Client: Which surface of the target does this nanobody cover?

Consultant: Mainly one face of a helix, plus two strand phenylalanines, on a DUF2188 domain-containing protein from Pseudomonadota. All structures and binding effects discussed here are computed, not measured.

Client: The target sequence is: MTRSLLMLRPSYEGWKLMDDGKPVFWFPEKSAALAVANTIAEARHTFSNRPTGVEVESEGKPPERVSTYG

The starting nanobody is: QVQLVESGGALVQPGGSLRLSCAASGFTYILSITRWYRQAPGKEREWVAGIFDDYGDTKYEDSVKGRFTISRDDARNTVYLQMNSLKPEDTAVYYCAKQIIGISRQLYSYWGQGTQVTVSS

How do they meet?

Consultant: Numbering each chain sequentially, without an antibody scheme, the binder's CDR2 surrounds the helix end bearing target R44 and F47. CDR3 covers target A35 through I40 and reaches F25 and F27, while CDR1 touches both areas. Each round makes swaps in the working design, the best so far.

Client: Does F52I weaken or strengthen the grip?

Consultant: It is predicted to weaken it. Binder F52, in CDR2, rests against target I40, A43, R44 and F47. With isoleucine, no reliable binding arrangement emerges, suggesting that a smaller, branched side chain cannot replace the broad ring.

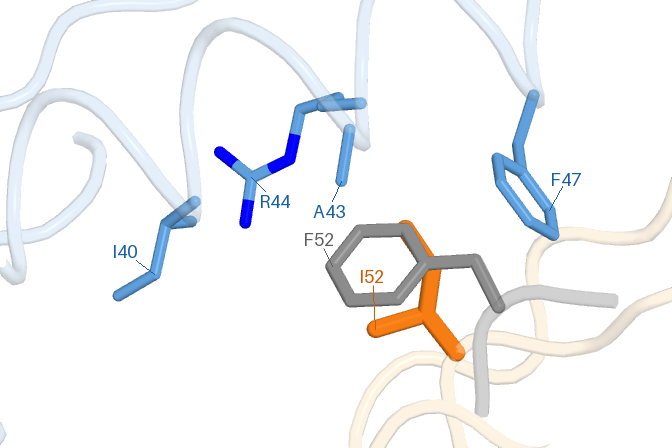
F52I is shown with the old side chain gray, the new orange, and target I40, A43, R44 and F47 blue. In every panel, a dashed line is a polar contact in that particular model; some don't hold up in repeat predictions, and the text doesn't count them.

Client: Weaker or stronger with R35K/K59L/R105S?

Consultant: Weaker, in the prediction. Binder R35 has no consistent partner, but K59 lies against target T46 and F47, and R105 against target F25 and F27. Shortening those two may sacrifice contact, though the variant's placement is uncertain and no swap is isolated.

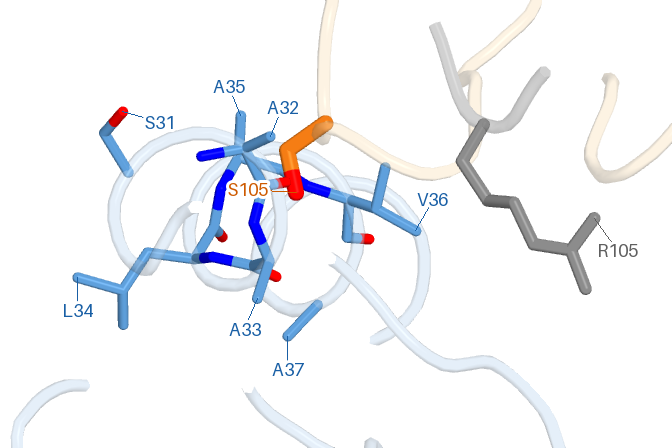
R105S is overlaid on the earlier pose, with target S31 through A37.

Client: How does R35N/I51N/L107H affect recognition?

Consultant: Predicted recognition suffers. Binder I51 only grazes target F47, whereas L107 in CDR3 nestles against target A35, V36 and T39. Polar histidine may suit that patch poorly, but the new contacts are unresolved and any of the three could matter.

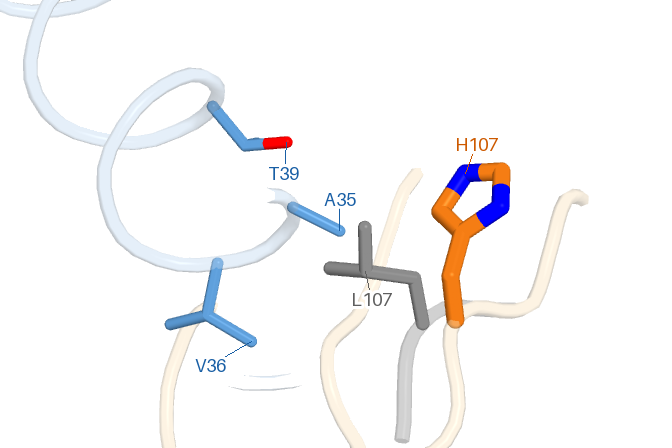
L107H is overlaid on the earlier pose beside target A35, V36 and T39.

Client: What should G50H/R105S/L107G do to complex formation?

Consultant: It is predicted to be disfavoured. Two CDR3 side chains covering the target's helix and strand are cut back, while bulk arrives beside target F47. Lost packing and crowding are both plausible, with no dependable structure to separate them.

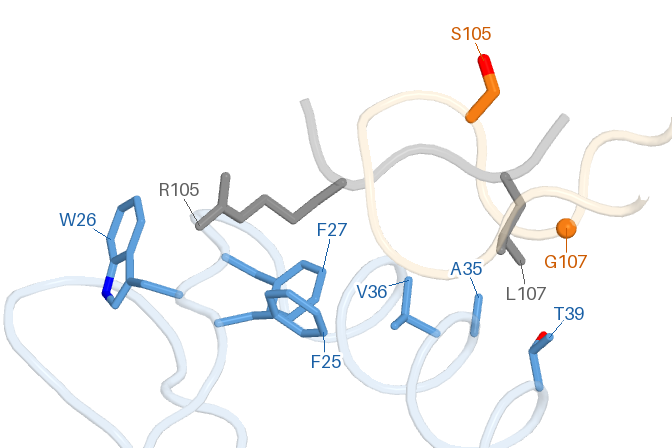
R105S/L107G is overlaid on the earlier pose near target F25, F27, A35, V36 and T39.

Client: Does I51T/D57N/L107F loosen or tighten the grip?

Consultant: The modelled grip loosens. Binder D57 touches target F47 and hydrogen-bonds to S48. Asparagine removes its charge, and a ring at binder 107 may fit the helix badly. The variant has no clear placement, so the cause stays open.

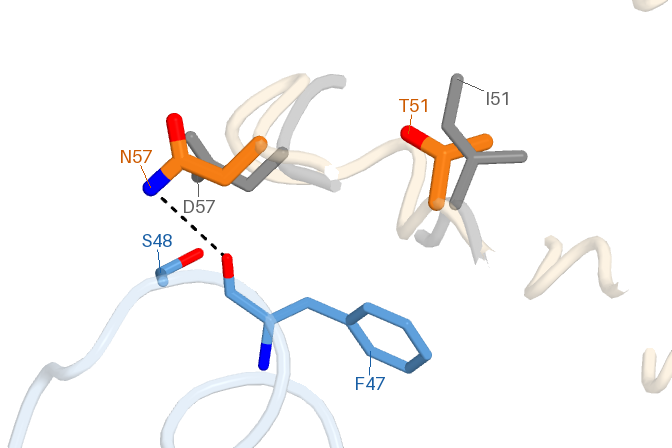
D57N/I51T appears with target F47 and S48.

Client: Weaker or stronger with D54E?

Consultant: Stronger, by prediction, and this becomes the working design. Both acids at this CDR2 position form a salt bridge with target R44. Glutamate's extra reach may improve the geometry, despite bringing it near the like charge of target D19.

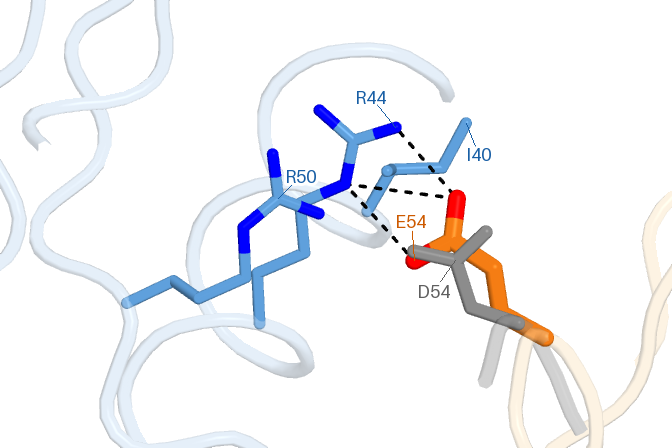
D54E appears with target I40, R44 and R50.

Client: What does I30R do to recognition?

Consultant: Predicted recognition is essentially unchanged, so I30 stays. Both side chains lean on target F25 from CDR1, arginine's hydrocarbon stem presumably standing in for isoleucine. Binder L107 loses contact with target V36 at no evident cost.

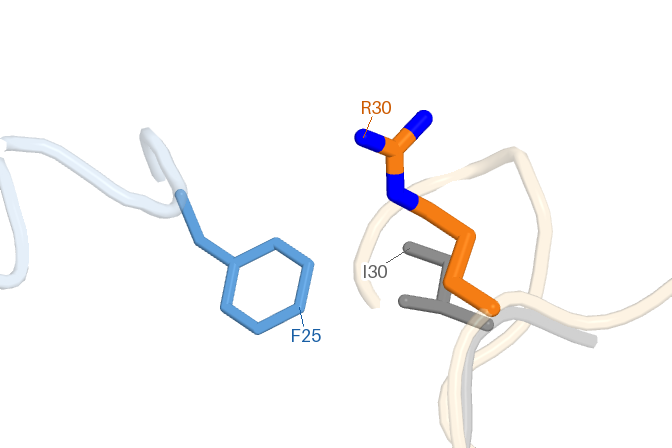
I30R appears beside target F25.

Client: What is the forecast for complex formation with I51K/D57A/Q99S?

Consultant: It is expected to be disfavoured. Binder A57 keeps target F47 but loses S48, hydrogen bond included. Binder K51 still grazes F47, and S99 gives up a faint touch on target T39. Binder R35 gains a salt bridge to target E42, while L107 loses target V36. The gain apparently cannot offset the other changes.

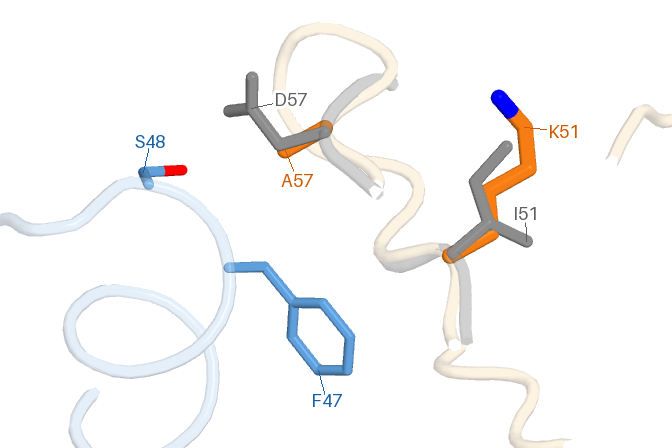
D57A/I51K appears with target F47 and S48.

Client: Does I30R/G56D/D57A weaken or strengthen the grip?

Consultant: Neither, by prediction, so the working design stands. Binder R30 retains target F25, D56 finds no steady partner, and E54 adds packing against target R44. Binder A57 touches target F47 and S48 without the hydrogen bond, so that bond seems dispensable in this combination.

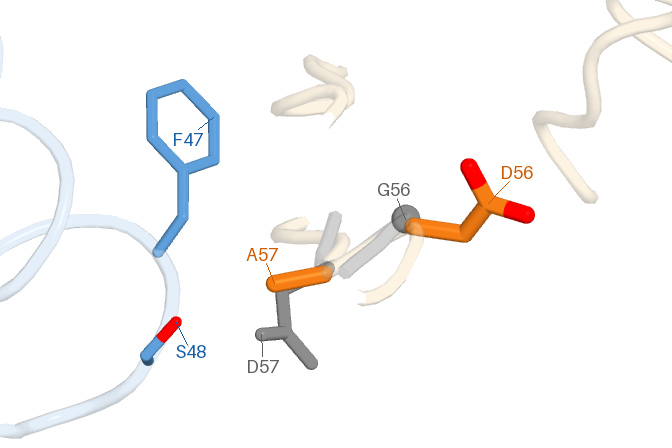
D57A/G56D appears with target F47 and S48.

Client: Weaker or stronger with G50I/D57S/L107V?

Consultant: Far weaker, as computed, and no convincing complex emerges. Isoleucine may crowd the space where binder G50 skims target F47, and valine may fall short of the helix patch that leucine covers. Neither effect is separable from D57S.

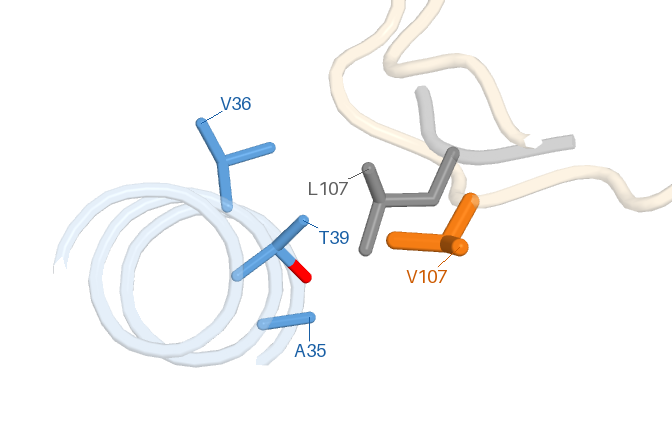
L107V is overlaid on the earlier pose beside target A35, V36 and T39.

Client: How does recognition respond to L31I?

Consultant: It is predicted to suffer. Both isomers contact target I40 from CDR1. Binder L107 loses target V36, but that also happens harmlessly with I30R, so the contacts do not explain the decline.

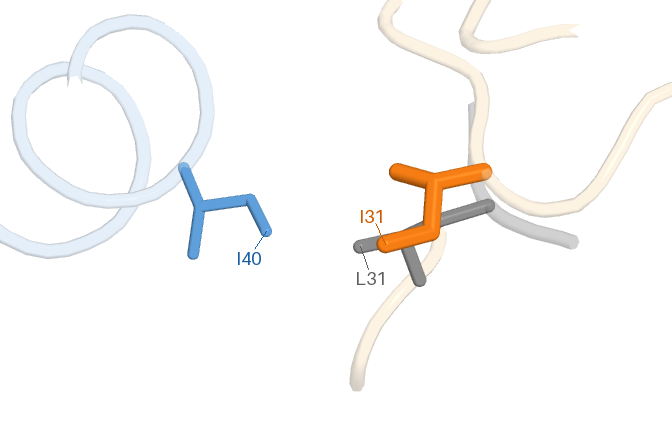
L31I appears beside target I40.

Client: What do you expect for complex formation with L107W?

Consultant: It is predicted to be strongly disfavoured. Leucine fits against target A35, V36 and T39, whereas the tryptophan variant cannot be placed reliably. Its rigid double ring is probably too large for this patch.

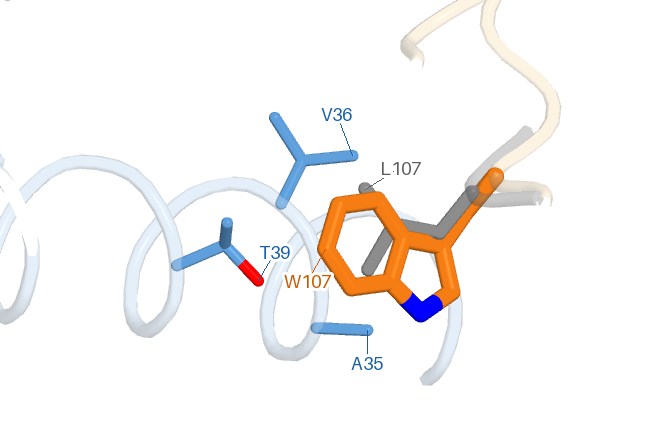
L107W appears with target A35, V36 and T39.

Client: Does I30T loosen or tighten the grip?

Consultant: Neither: the modelled grip is about the same, and I30 stays. The smaller threonine only brushes target F25, and binder L107 again loses target V36. Close packing from binder position 30 seems to matter little.

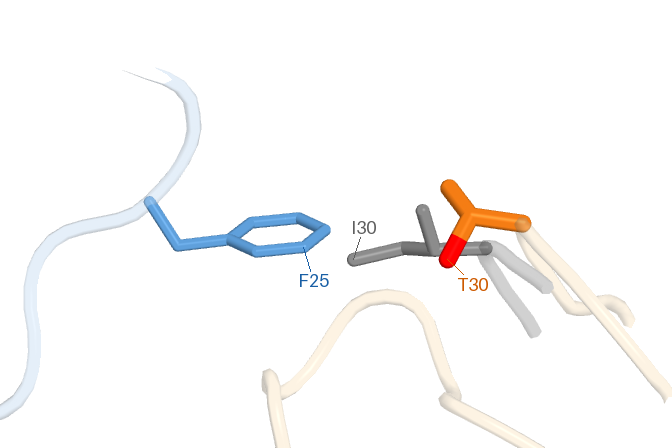
I30T appears beside target F25.

Client: Weaker or stronger with G50Y?

Consultant: Much weaker, in the prediction. Binder G50 lightly touches target F47, and tyrosine leaves no trustworthy arrangement. Glycine probably leaves room for the target's ring, consistent with the setbacks in rounds containing histidine or isoleucine here.

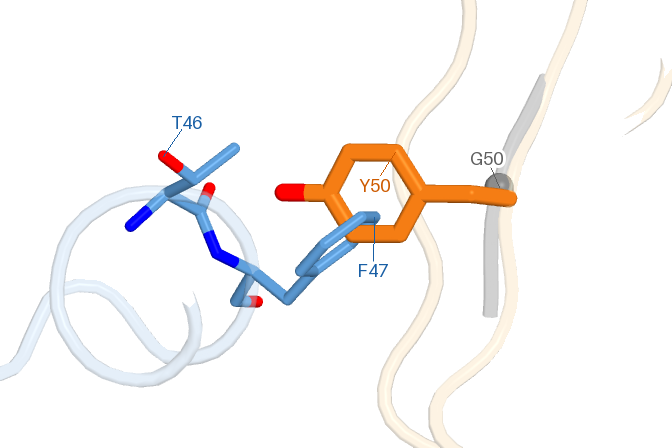
G50Y is overlaid on the earlier pose beside target T46 and F47.

Client: How does Y55D/D57G/R105G affect recognition?

Consultant: Predicted recognition improves greatly, making this the working design. Where binder Y55 grazes target R50, D55 hydrogen-bonds to target S48, taking over from D57. Binder G57 only skims target F47, and G105 only skims target F25, F27 and V36.

Elsewhere, binder E54 gains a salt bridge to target R50, T58 forms a backbone-to-backbone hydrogen bond with target F47, and I101 reaches target F25. Smaller side chains may let both loops settle better, but no single swap can take the credit.

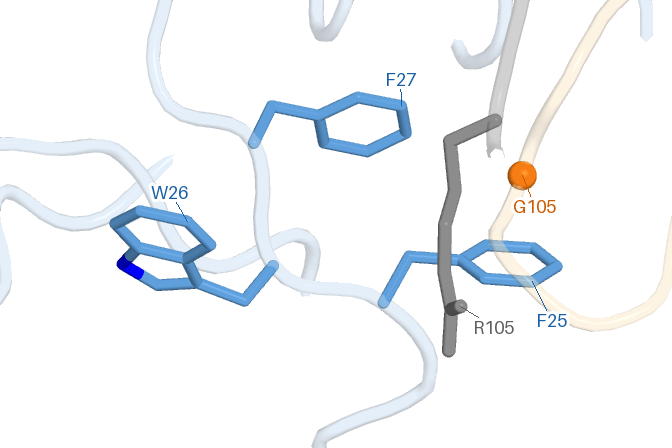
R105G appears with target F25, W26 and F27.

Client: What is the outlook for complex formation with K59Y?

Consultant: It is predicted to be strongly disfavoured. Binder K59 lies along target T46 and F47, and with tyrosine the binding position becomes uncertain. A slender, flexible chain may fit where a ring cannot.

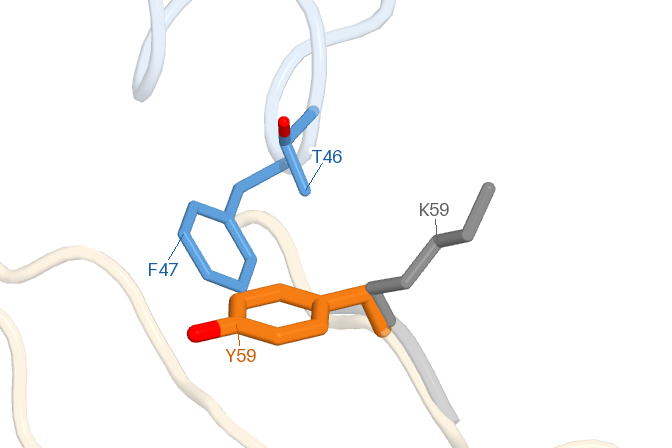
K59Y is overlaid on the earlier pose beside target T46 and F47.

Client: Which design is best overall?

Consultant: The one carrying D54E/Y55D/D57G/R105G. Its predicted binding is far better than the start's, with moderate confidence in the modelled interface.

Its sequence is: QVQLVESGGALVQPGGSLRLSCAASGFTYILSITRWYRQAPGKEREWVAGIFDEDGGTKYEDSVKGRFTISRDDARNTVYLQMNSLKPEDTAVYYCAKQIIGISGQLYSYWGQGTQVTVSS

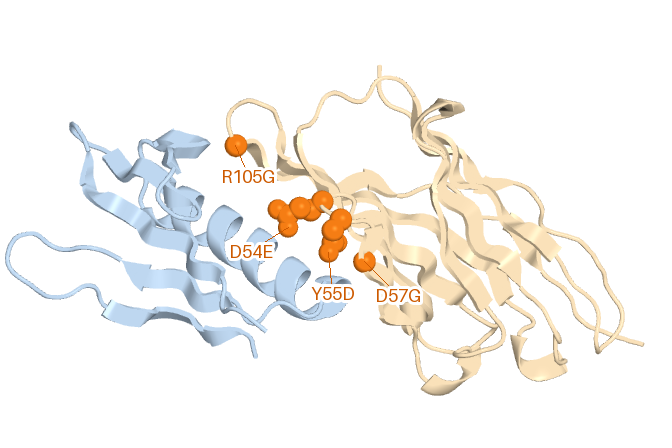
The final complex shows the target pale blue, the binder pale orange, and D54E/Y55D/D57G/R105G as orange spheres.

Client: What does this target want from a binder?

Consultant: The predictions favour closely fitted hydrophobic cover for the helix: binder L31 on target I40, I33 and aromatic F52 around target A43 and F47, I101 across target F25, V36 and I40, and L107 on target A35, V36 and T39.

At the helix end, they favour acidic binder E54 pairing with target R44 and R50, D55 bonding to target S48, and the T58 backbone and slender K59 meeting target F47. Glycines at binder 57 and 105 do well together with D55, and position 30 tolerates variety. They argue against bulk at binder 50, tyrosine at 59, tryptophan at 107, and isoleucine at 31 or 52.